Interviewer: The target is LptC, the periplasmic protein of the LPS export ABC transporter, from Bacteroidota: MNRHFKNITQCYTRILLPGFVFLTVLGTAACKNDPKEIDRLVSKSNMQQDIAHDVTIIFSKNGKARARLFATEFVRNEIAKPPFTDIKKGMKMEFFDDSLHVESTLTAKYARYYEKQGNILIRDSIVVVNKKGEKLQTQELVYNQGIKKFYTEKFVRITTTTQVMFGDGLEANEDFTWYEIKHPKGIIQVDKAELPD

The starting binder is this nanobody, with both chains numbered sequentially: QVKLEESGGGLVQAGGSLRLSCAASGRTISTYIMGWFRQTPGKERELVAAISGSGRSTHYADSVKGRFTISRDNAKSTVYLQMNSLKPEDTAVYYCAAYDLGTFEDYWGPGTQVTVSS

Here is the predicted structure of the unmutated complex.
Amino acid sequence: MNRHFKNITQCYTRILLPGFVFLTVLGTAACKNDPKEIDRLVSKSNMQQDIAHDVTIIFSKNGKARARLFATEFVRNEIAKPPFTDIKKGMKMEFFDDSLHVESTLTAKYARYYEKQGNILIRDSIVVVNKKGEKLQTQELVYNQGIKKFYTEKFVRITTTTQVMFGDGLEANEDFTWYEIKHPKGIIQVDKAELPD
Amino acid sequence: QVKLEESGGGLVQAGGSLRLSCAASGRTISTYIMGWFRQTPGKERELVAAISGSGRSTHYADSVKGRFTISRDNAKSTVYLQMNSLKPEDTAVYYCAAYDLGTFEDYWGPGTQVTVSS
Repeated sequence: MNRHFKNITQCYTRILLPGFVFLTVLGTAACKNDPKEIDRLVSKSNMQQDIAHDVTIIFSKNGKARARLFATEFVRNEIAKPPFTDIKKGMKMEFFDDSLHVESTLTAKYARYYEKQGNILIRDSIVVVNKKGEKLQTQELVYNQGIKKFYTEKFVRITTTTQVMFGDGLEANEDFTWYEIKHPKGIIQVDKAELPD
Repeated sequence: QVKLEESGGGLVQAGGSLRLSCAASGRTISTYIMGWFRQTPGKERELVAAISGSGRSTHYADSVKGRFTISRDNAKSTVYLQMNSLKPEDTAVYYCAAYDLGTFEDYWGPGTQVTVSS
């Protein structure tokens, strides 16, 4: 029994994260017969499995750093099907150009990362800023590894120094060097006197 | 912190007019982009009209162009939506929204019901 408490996932997170040993306390004297009660207990156990704070992850392709993720809290759930990692206390992702300069930055309050599928669901206060200072804002953004794109069907707003553009839906490439509003709805011209500086 | 409160909603016959007002308090809104959105049950909120801080740039949804006019009075911290030639499909809850270009934050009012009867 003691030899089966070693998990393979512990090997990959120990170097970068404090080692967490979670004692799952599911000890109740009463047997649980209600399927809904069992589901609640499993959900509590899942939220305590792997928690890491102040995490930084480098995403590389062909030996080159392409992006860097910072999150205040990572909560990995390996029991769920499919497994996922929750980021509920904010995140920042920086996307690099070929010279490793920051091309774009994404911030949001919530994300769920499905590592095996390579898909990311991002929600709440999403802001993407490129190096031109253009800002993209929306409430939901999905990365799909199969098409290698970010997209949303929600309202989007793009703020530049001269205008605010808005529409419904957006598609973007992996580093936000290219994007397209699917259904443009309008543009408001912005005077310099209206800009904070 | 900005608080927004809409007024001027109600019941009106098709072809009639209403004027919505949005009063802002807590901060000056003279540099904010102001907008009116509407939502019917079971549908997503849609942008109806928007106006720049100076009032010199406006936008209207295609469905309301020529019938609705957005305006603002920065001295009174108030935004208006004049709605003319109302149609039953204009029936919705209308929301005032403010967009702070400095913080990129949105502020929303609680909404006012507009009902257009045939």

All structures and binding changes here are computed predictions, not measurements.

What does changing binder glycine 53 to glutamate do to the interaction?

Designer: Gly53, in CDR2, hydrogen-bonds through its backbone to target Glu194. The replacement loosens the predicted interaction, so the starting design remains the running best. The mutant has no reliable modelled pose, but an acidic side chain near Glu194 and Asp191 of the target may be repelled.

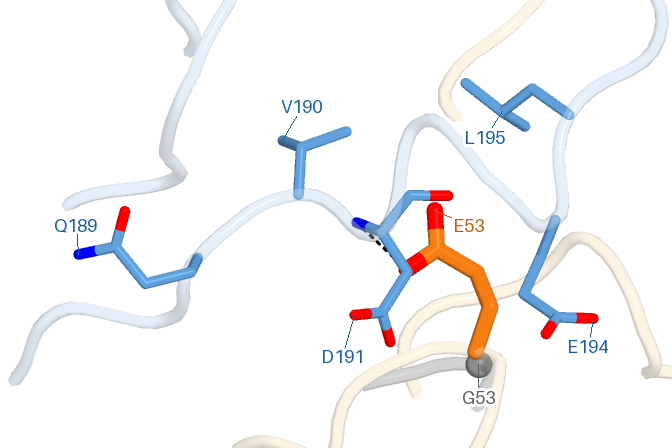
Binder glycine 53 (gray) to glutamate (orange), with target residues including Asp191 and Glu194 in blue. Throughout, dashed lines are the polar contacts of just the one model drawn; only those that persist from model to model count as bonds in the text.

Interviewer: Can tyrosine 99 to leucine, together with phenylalanine 104 to leucine, be regarded as beneficial?

Designer: Both sit in the binder's CDR3. Tyr99 hydrogen-bonds to target Gln137 and Thr159 and rests against Gln137, Arg157 and Val164. Phe104 contacts target Lys135 and Thr159, with a backbone hydrogen bond to Gln137. The pair is predicted to be strongly detrimental and is dropped. No trustworthy pose emerges, and this mutant alone cannot apportion the blame.

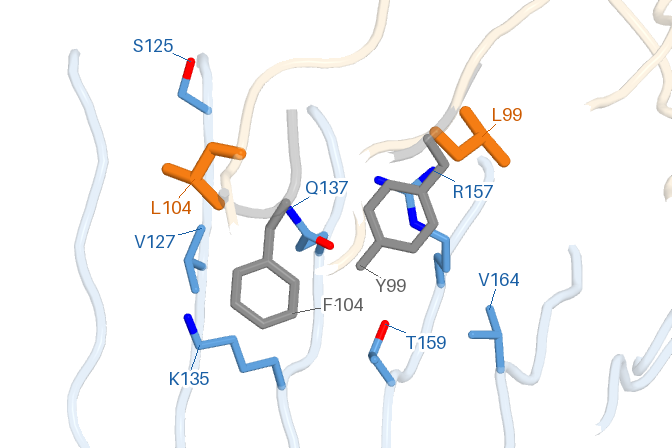
Tyrosine 99 to leucine and phenylalanine 104 to leucine, overlaid on the earlier pose near target Lys135, Gln137, Arg157 and Thr159.

Interviewer: Does isoleucine 51 to valine leave binding better or worse than the running best?

Designer: Ile51, in CDR2, only grazes target Ile188. Predicted binding looks about equal, so isoleucine stays. Some contacts shift elsewhere, but valine is just as peripheral, which probably explains the indifference.

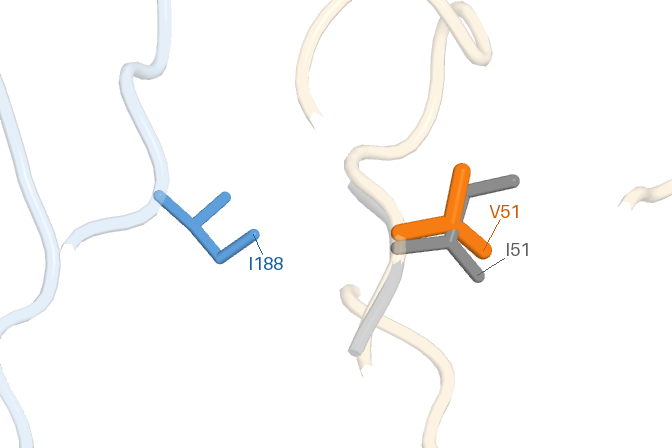
Isoleucine 51 to valine, beside target Ile188.

Interviewer: What is the effect of histidine 59 to tryptophan?

Designer: His59, in CDR2, hydrogen-bonds to the backbone of target Lys185 and lies against Gly186. The replacement tightens the predicted interaction and joins the running best. Tryptophan keeps that bond while covering target Phe166, Lys185 and Gly186. Its larger ring system plausibly buries more surface while still offering an NH donor.

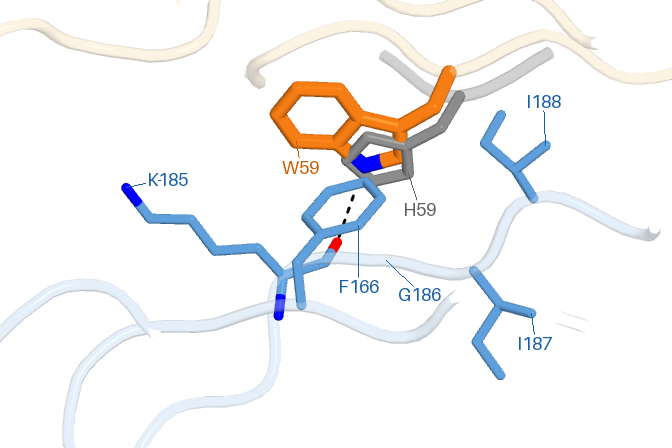
Histidine 59 to tryptophan, with target Phe166, Lys185 and Gly186.

Interviewer: Is serine 52 to asparagine, combined with phenylalanine 104 to leucine, beneficial?

Designer: Ser52, in CDR2, brushes target Ile188, Gln189 and Glu194, while binder Phe104 meets target Lys135, Gln137 and Thr159. Yes, the pair improves computed binding, and both are carried forward. Asn52 hydrogen-bonds to target Asp191 and the Gln189 backbone. Leu104 loses the Thr159 contact but keeps the others, and binder Trp59 gains target Ile188. The new hydrogen bonds may be responsible, though neither replacement is tested alone.

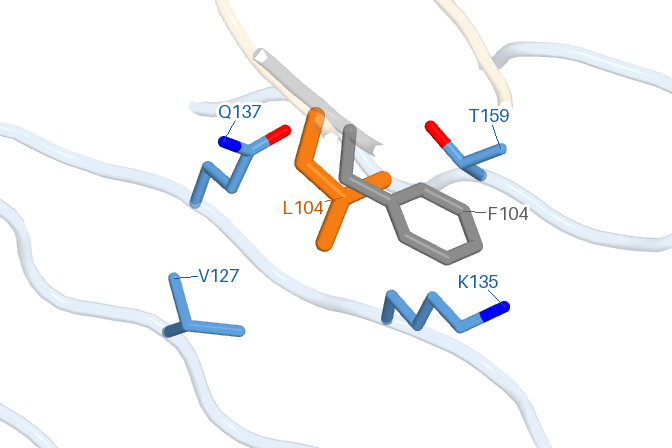
Phenylalanine 104 to leucine, with target Lys135, Gln137 and Thr159.

Interviewer: Is binding better or worse with tyrosine 99 to phenylalanine?

Designer: Binder Tyr99 now bonds to target Gln137 and Thr159 and leans on Arg157 and Val164. Predicted binding is far worse, so tyrosine stays. Phenylalanine lacks the hydroxyl, loses those bonds and settles against target Arg157 and Phe166. An aromatic ring alone is apparently insufficient.

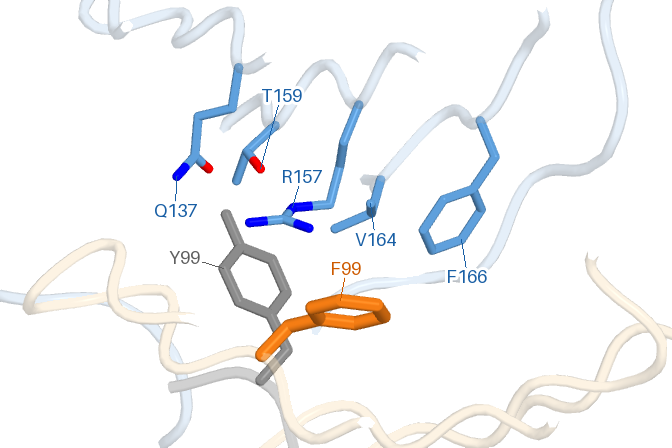
Tyrosine 99 to phenylalanine, with target Gln137, Arg157, Thr159 and Phe166.

Interviewer: What does tyrosine 99 to arginine do?

Designer: It replaces the same link to target Gln137 and Thr159. The modelled interaction loosens greatly, and the mutant is discarded. Its placement is too uncertain to read contacts from, but a positive charge beside target Arg157 could compound the loss of tyrosine.

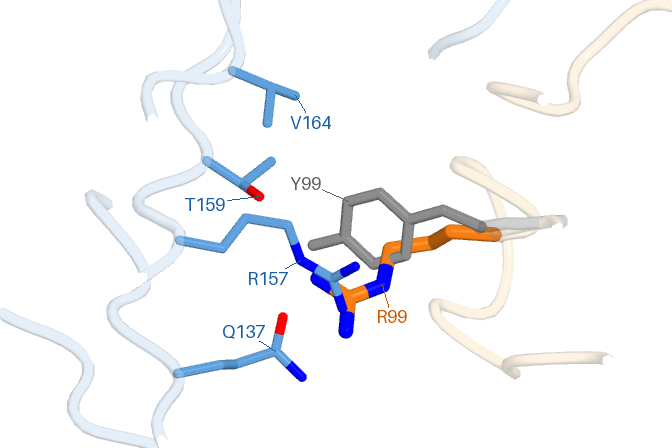
Tyrosine 99 to arginine, overlaid on the earlier pose near target Gln137, Arg157 and Thr159.

Interviewer: Does alanine 50 to proline benefit engagement of the target?

Designer: Ala50, in CDR2, sits against target Ile188. Yes, it is predicted to help, and proline enters the running best. Pro50 reaches both Phe166 and Ile188 of the target, while binder Trp59 gives up those contacts and framework Phe37 gains target Phe155. A larger nonpolar residue probably fills this hydrophobic patch better.

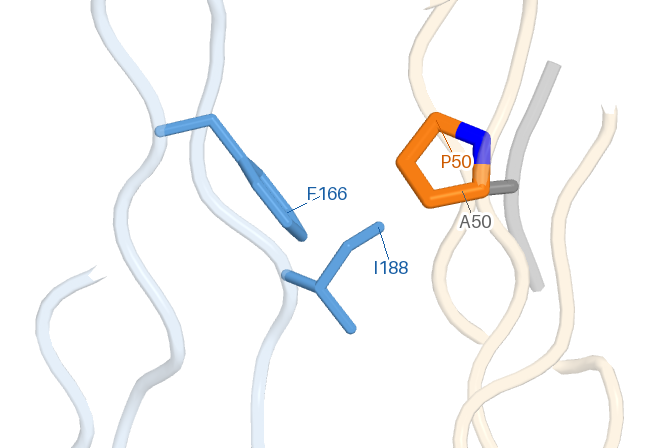
Alanine 50 to proline, with target Phe166 and Ile188.

Interviewer: How does tyrosine 99 to glutamine compare with the running best?

Designer: Binder Tyr99 still engages target Gln137, Thr159, Arg157 and Val164. Computed binding is far worse, and the replacement is rejected. Glutamine hydrogen-bonds to Gln137 and Arg157 but misses Thr159 and Val164. A flexible polar chain seems a poor substitute for a hydroxyl positioned by a rigid ring.

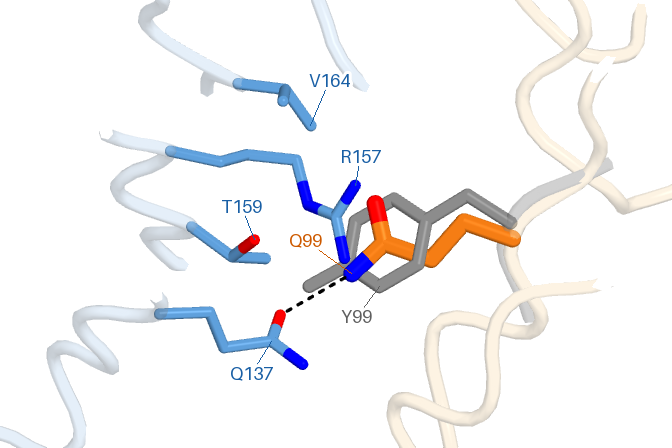
Tyrosine 99 to glutamine, with target Gln137, Arg157, Thr159 and Val164.

Interviewer: With Pro50 in the binder, what does tyrosine 99 to phenylalanine do?

Designer: The tyrosine starts with the same bonds to target Gln137 and Thr159. The predicted interaction loosens, so the running best stands. Phenylalanine again lies against target Arg157 and Phe166. Binder Leu101 picks up target Val164, but that apparently cannot repay the missing hydroxyl.

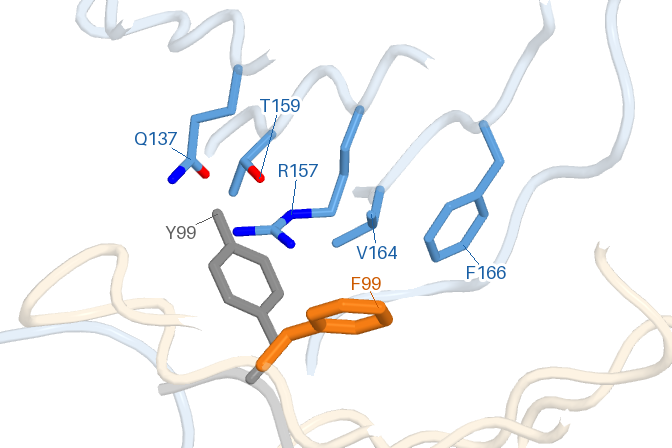
Tyrosine 99 to phenylalanine, with target Gln137, Thr159, Val164 and Phe166.

Interviewer: Can serine 57 to alanine be regarded as beneficial?

Designer: Ser57, in CDR2, touches target Gln189 and hydrogen-bonds to its backbone. No, the change is predicted to be very detrimental, and serine stays. Alanine contacts target Ile188 instead. The serine hydroxyl probably helps pin CDR2 to this target strand, which a methyl group cannot do.

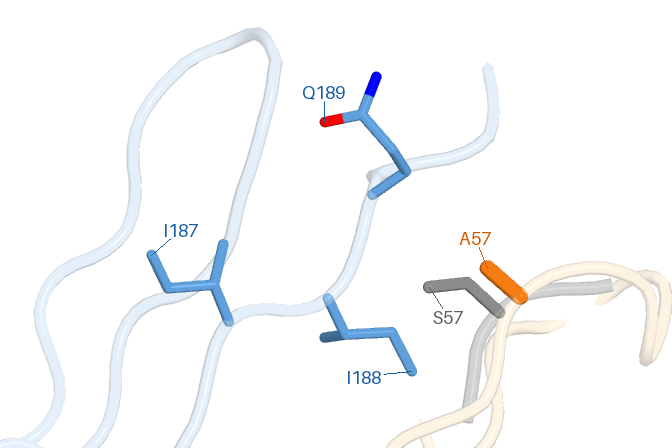
Serine 57 to alanine, with target Ile187, Ile188 and Gln189.

Interviewer: Does threonine 31 to serine leave binding better or worse?

Designer: Thr31, in CDR1, now only skims target Ala193 and Glu194. Expected binding is about equal, and threonine is retained. Serine makes the same glancing contacts, so the lost methyl group likely contributes little.

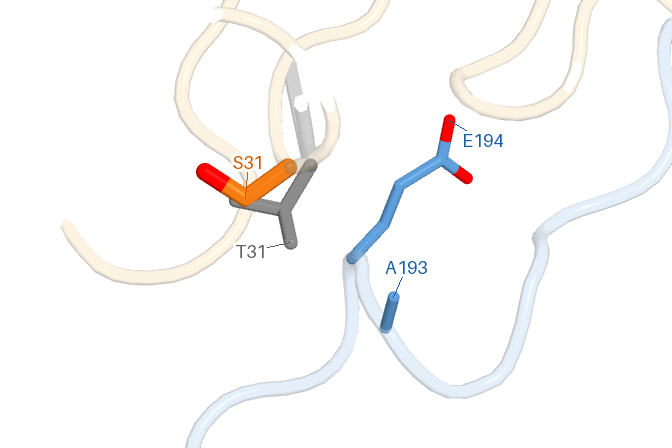
Threonine 31 to serine, beside target Ala193 and Glu194.

Interviewer: What do isoleucine 51 to leucine and leucine 104 to alanine do together?

Designer: Binder Ile51 grazes target Ile188, while binder Leu104 rests on target Lys135 and bonds through its backbone to Gln137. The predicted interaction holds without notable change, and neither is adopted. Leu51 remains marginal. Ala104 loses Lys135 but keeps the backbone bond, which may matter more than its side chain. Contacts also shuffle elsewhere, with binder Trp59 trading its bond to target Lys185 for packing against Phe166 and Ile187.

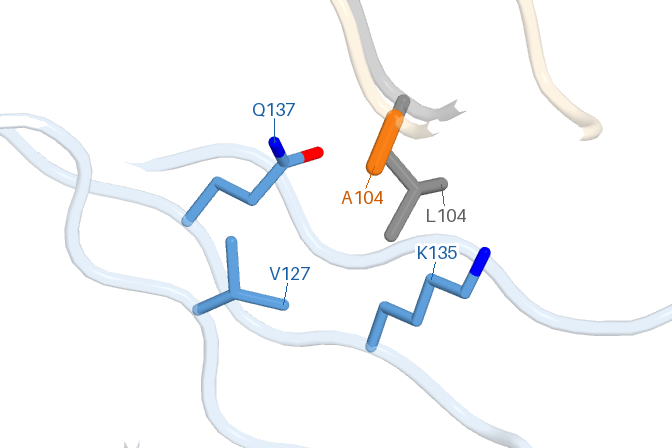
Leucine 104 to alanine, with target Val127, Lys135 and Gln137.

Interviewer: Is proline 50 to methionine beneficial?

Designer: Binder Pro50 covers target Phe166 and Ile188. No, the change is predicted to be inconsequential, so proline stays. Methionine reaches the same residues, suggesting that nonpolar coverage matters more here than proline's rigidity.

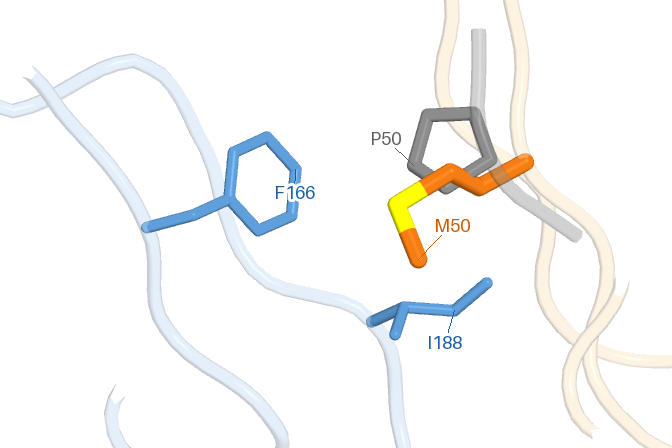
Proline 50 to methionine, with target Phe166 and Ile188.

Interviewer: Is binding better or worse with tyrosine 99 to isoleucine?

Designer: Binder Tyr99 bonds to target Gln137 and Thr159 and lies against Arg157 and Val164. Modelled binding is worse, and tyrosine remains. Isoleucine keeps only the Arg157 contact, and probably suffers from its shorter reach and lack of a hydroxyl.

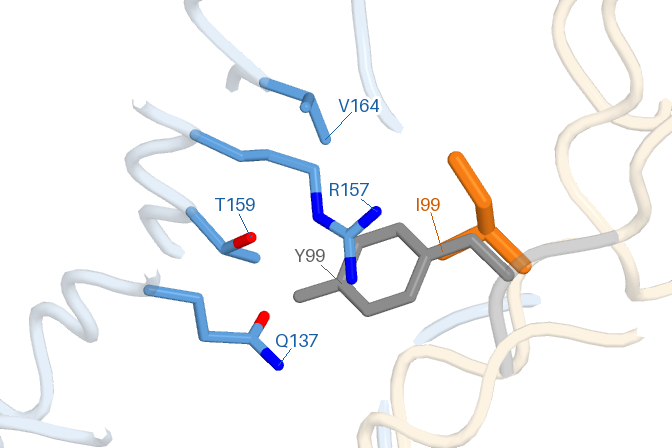
Tyrosine 99 to isoleucine, with target Gln137, Arg157, Thr159 and Val164.

Interviewer: Which design comes out best overall?

Designer: It carries alanine 50 to proline, serine 52 to asparagine, histidine 59 to tryptophan and phenylalanine 104 to leucine. Its predicted binding is far better than the starting design's, and its interface is confidently modelled.

Its sequence is: QVKLEESGGGLVQAGGSLRLSCAASGRTISTYIMGWFRQTPGKERELVAPINGSGRSTWYADSVKGRFTISRDNAKSTVYLQMNSLKPEDTAVYYCAAYDLGTLEDYWGPGTQVTVSS

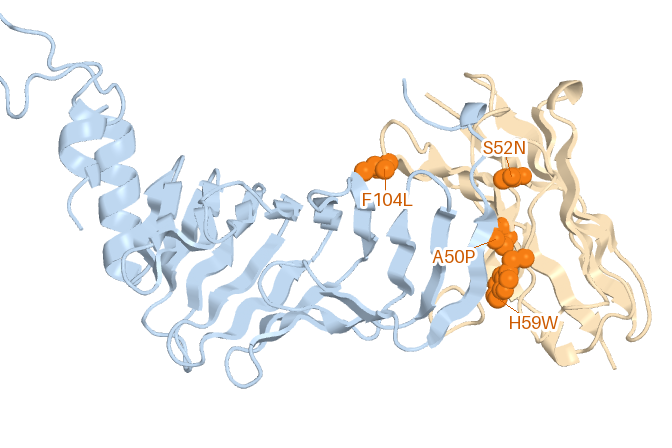
The final complex, with the target pale blue, the binder pale orange and side chains that differ from the start as orange spheres.

Interviewer: What does this target want from a binder?

Designer: The predictions favor well-placed hydrogen bonds around a hydrophobic patch. The clearest preferences are binder Tyr99, reaching target Gln137 and Thr159, and binder Ser57, holding the target's Gln189 backbone. They also favor proline or methionine at binder position 50, over target Phe166 and Ile188, and tryptophan at 59, along target Lys185 and Gly186. Binder Asn52 adds bonds to target Gln189 and Asp191, though its benefit is seen only alongside Leu104.

Modelled salt bridges join binder Glu44 to target Lys154 and binder Asp106 to target Arg157, but no mutant tests them. Binder positions 31 and 51 appear to accept conservative changes, and 104 smaller side chains. The predictions argue against glutamate at binder position 53, near the target's acidic residues, against removing the Ser57 hydroxyl, and against every replacement tried for Tyr99.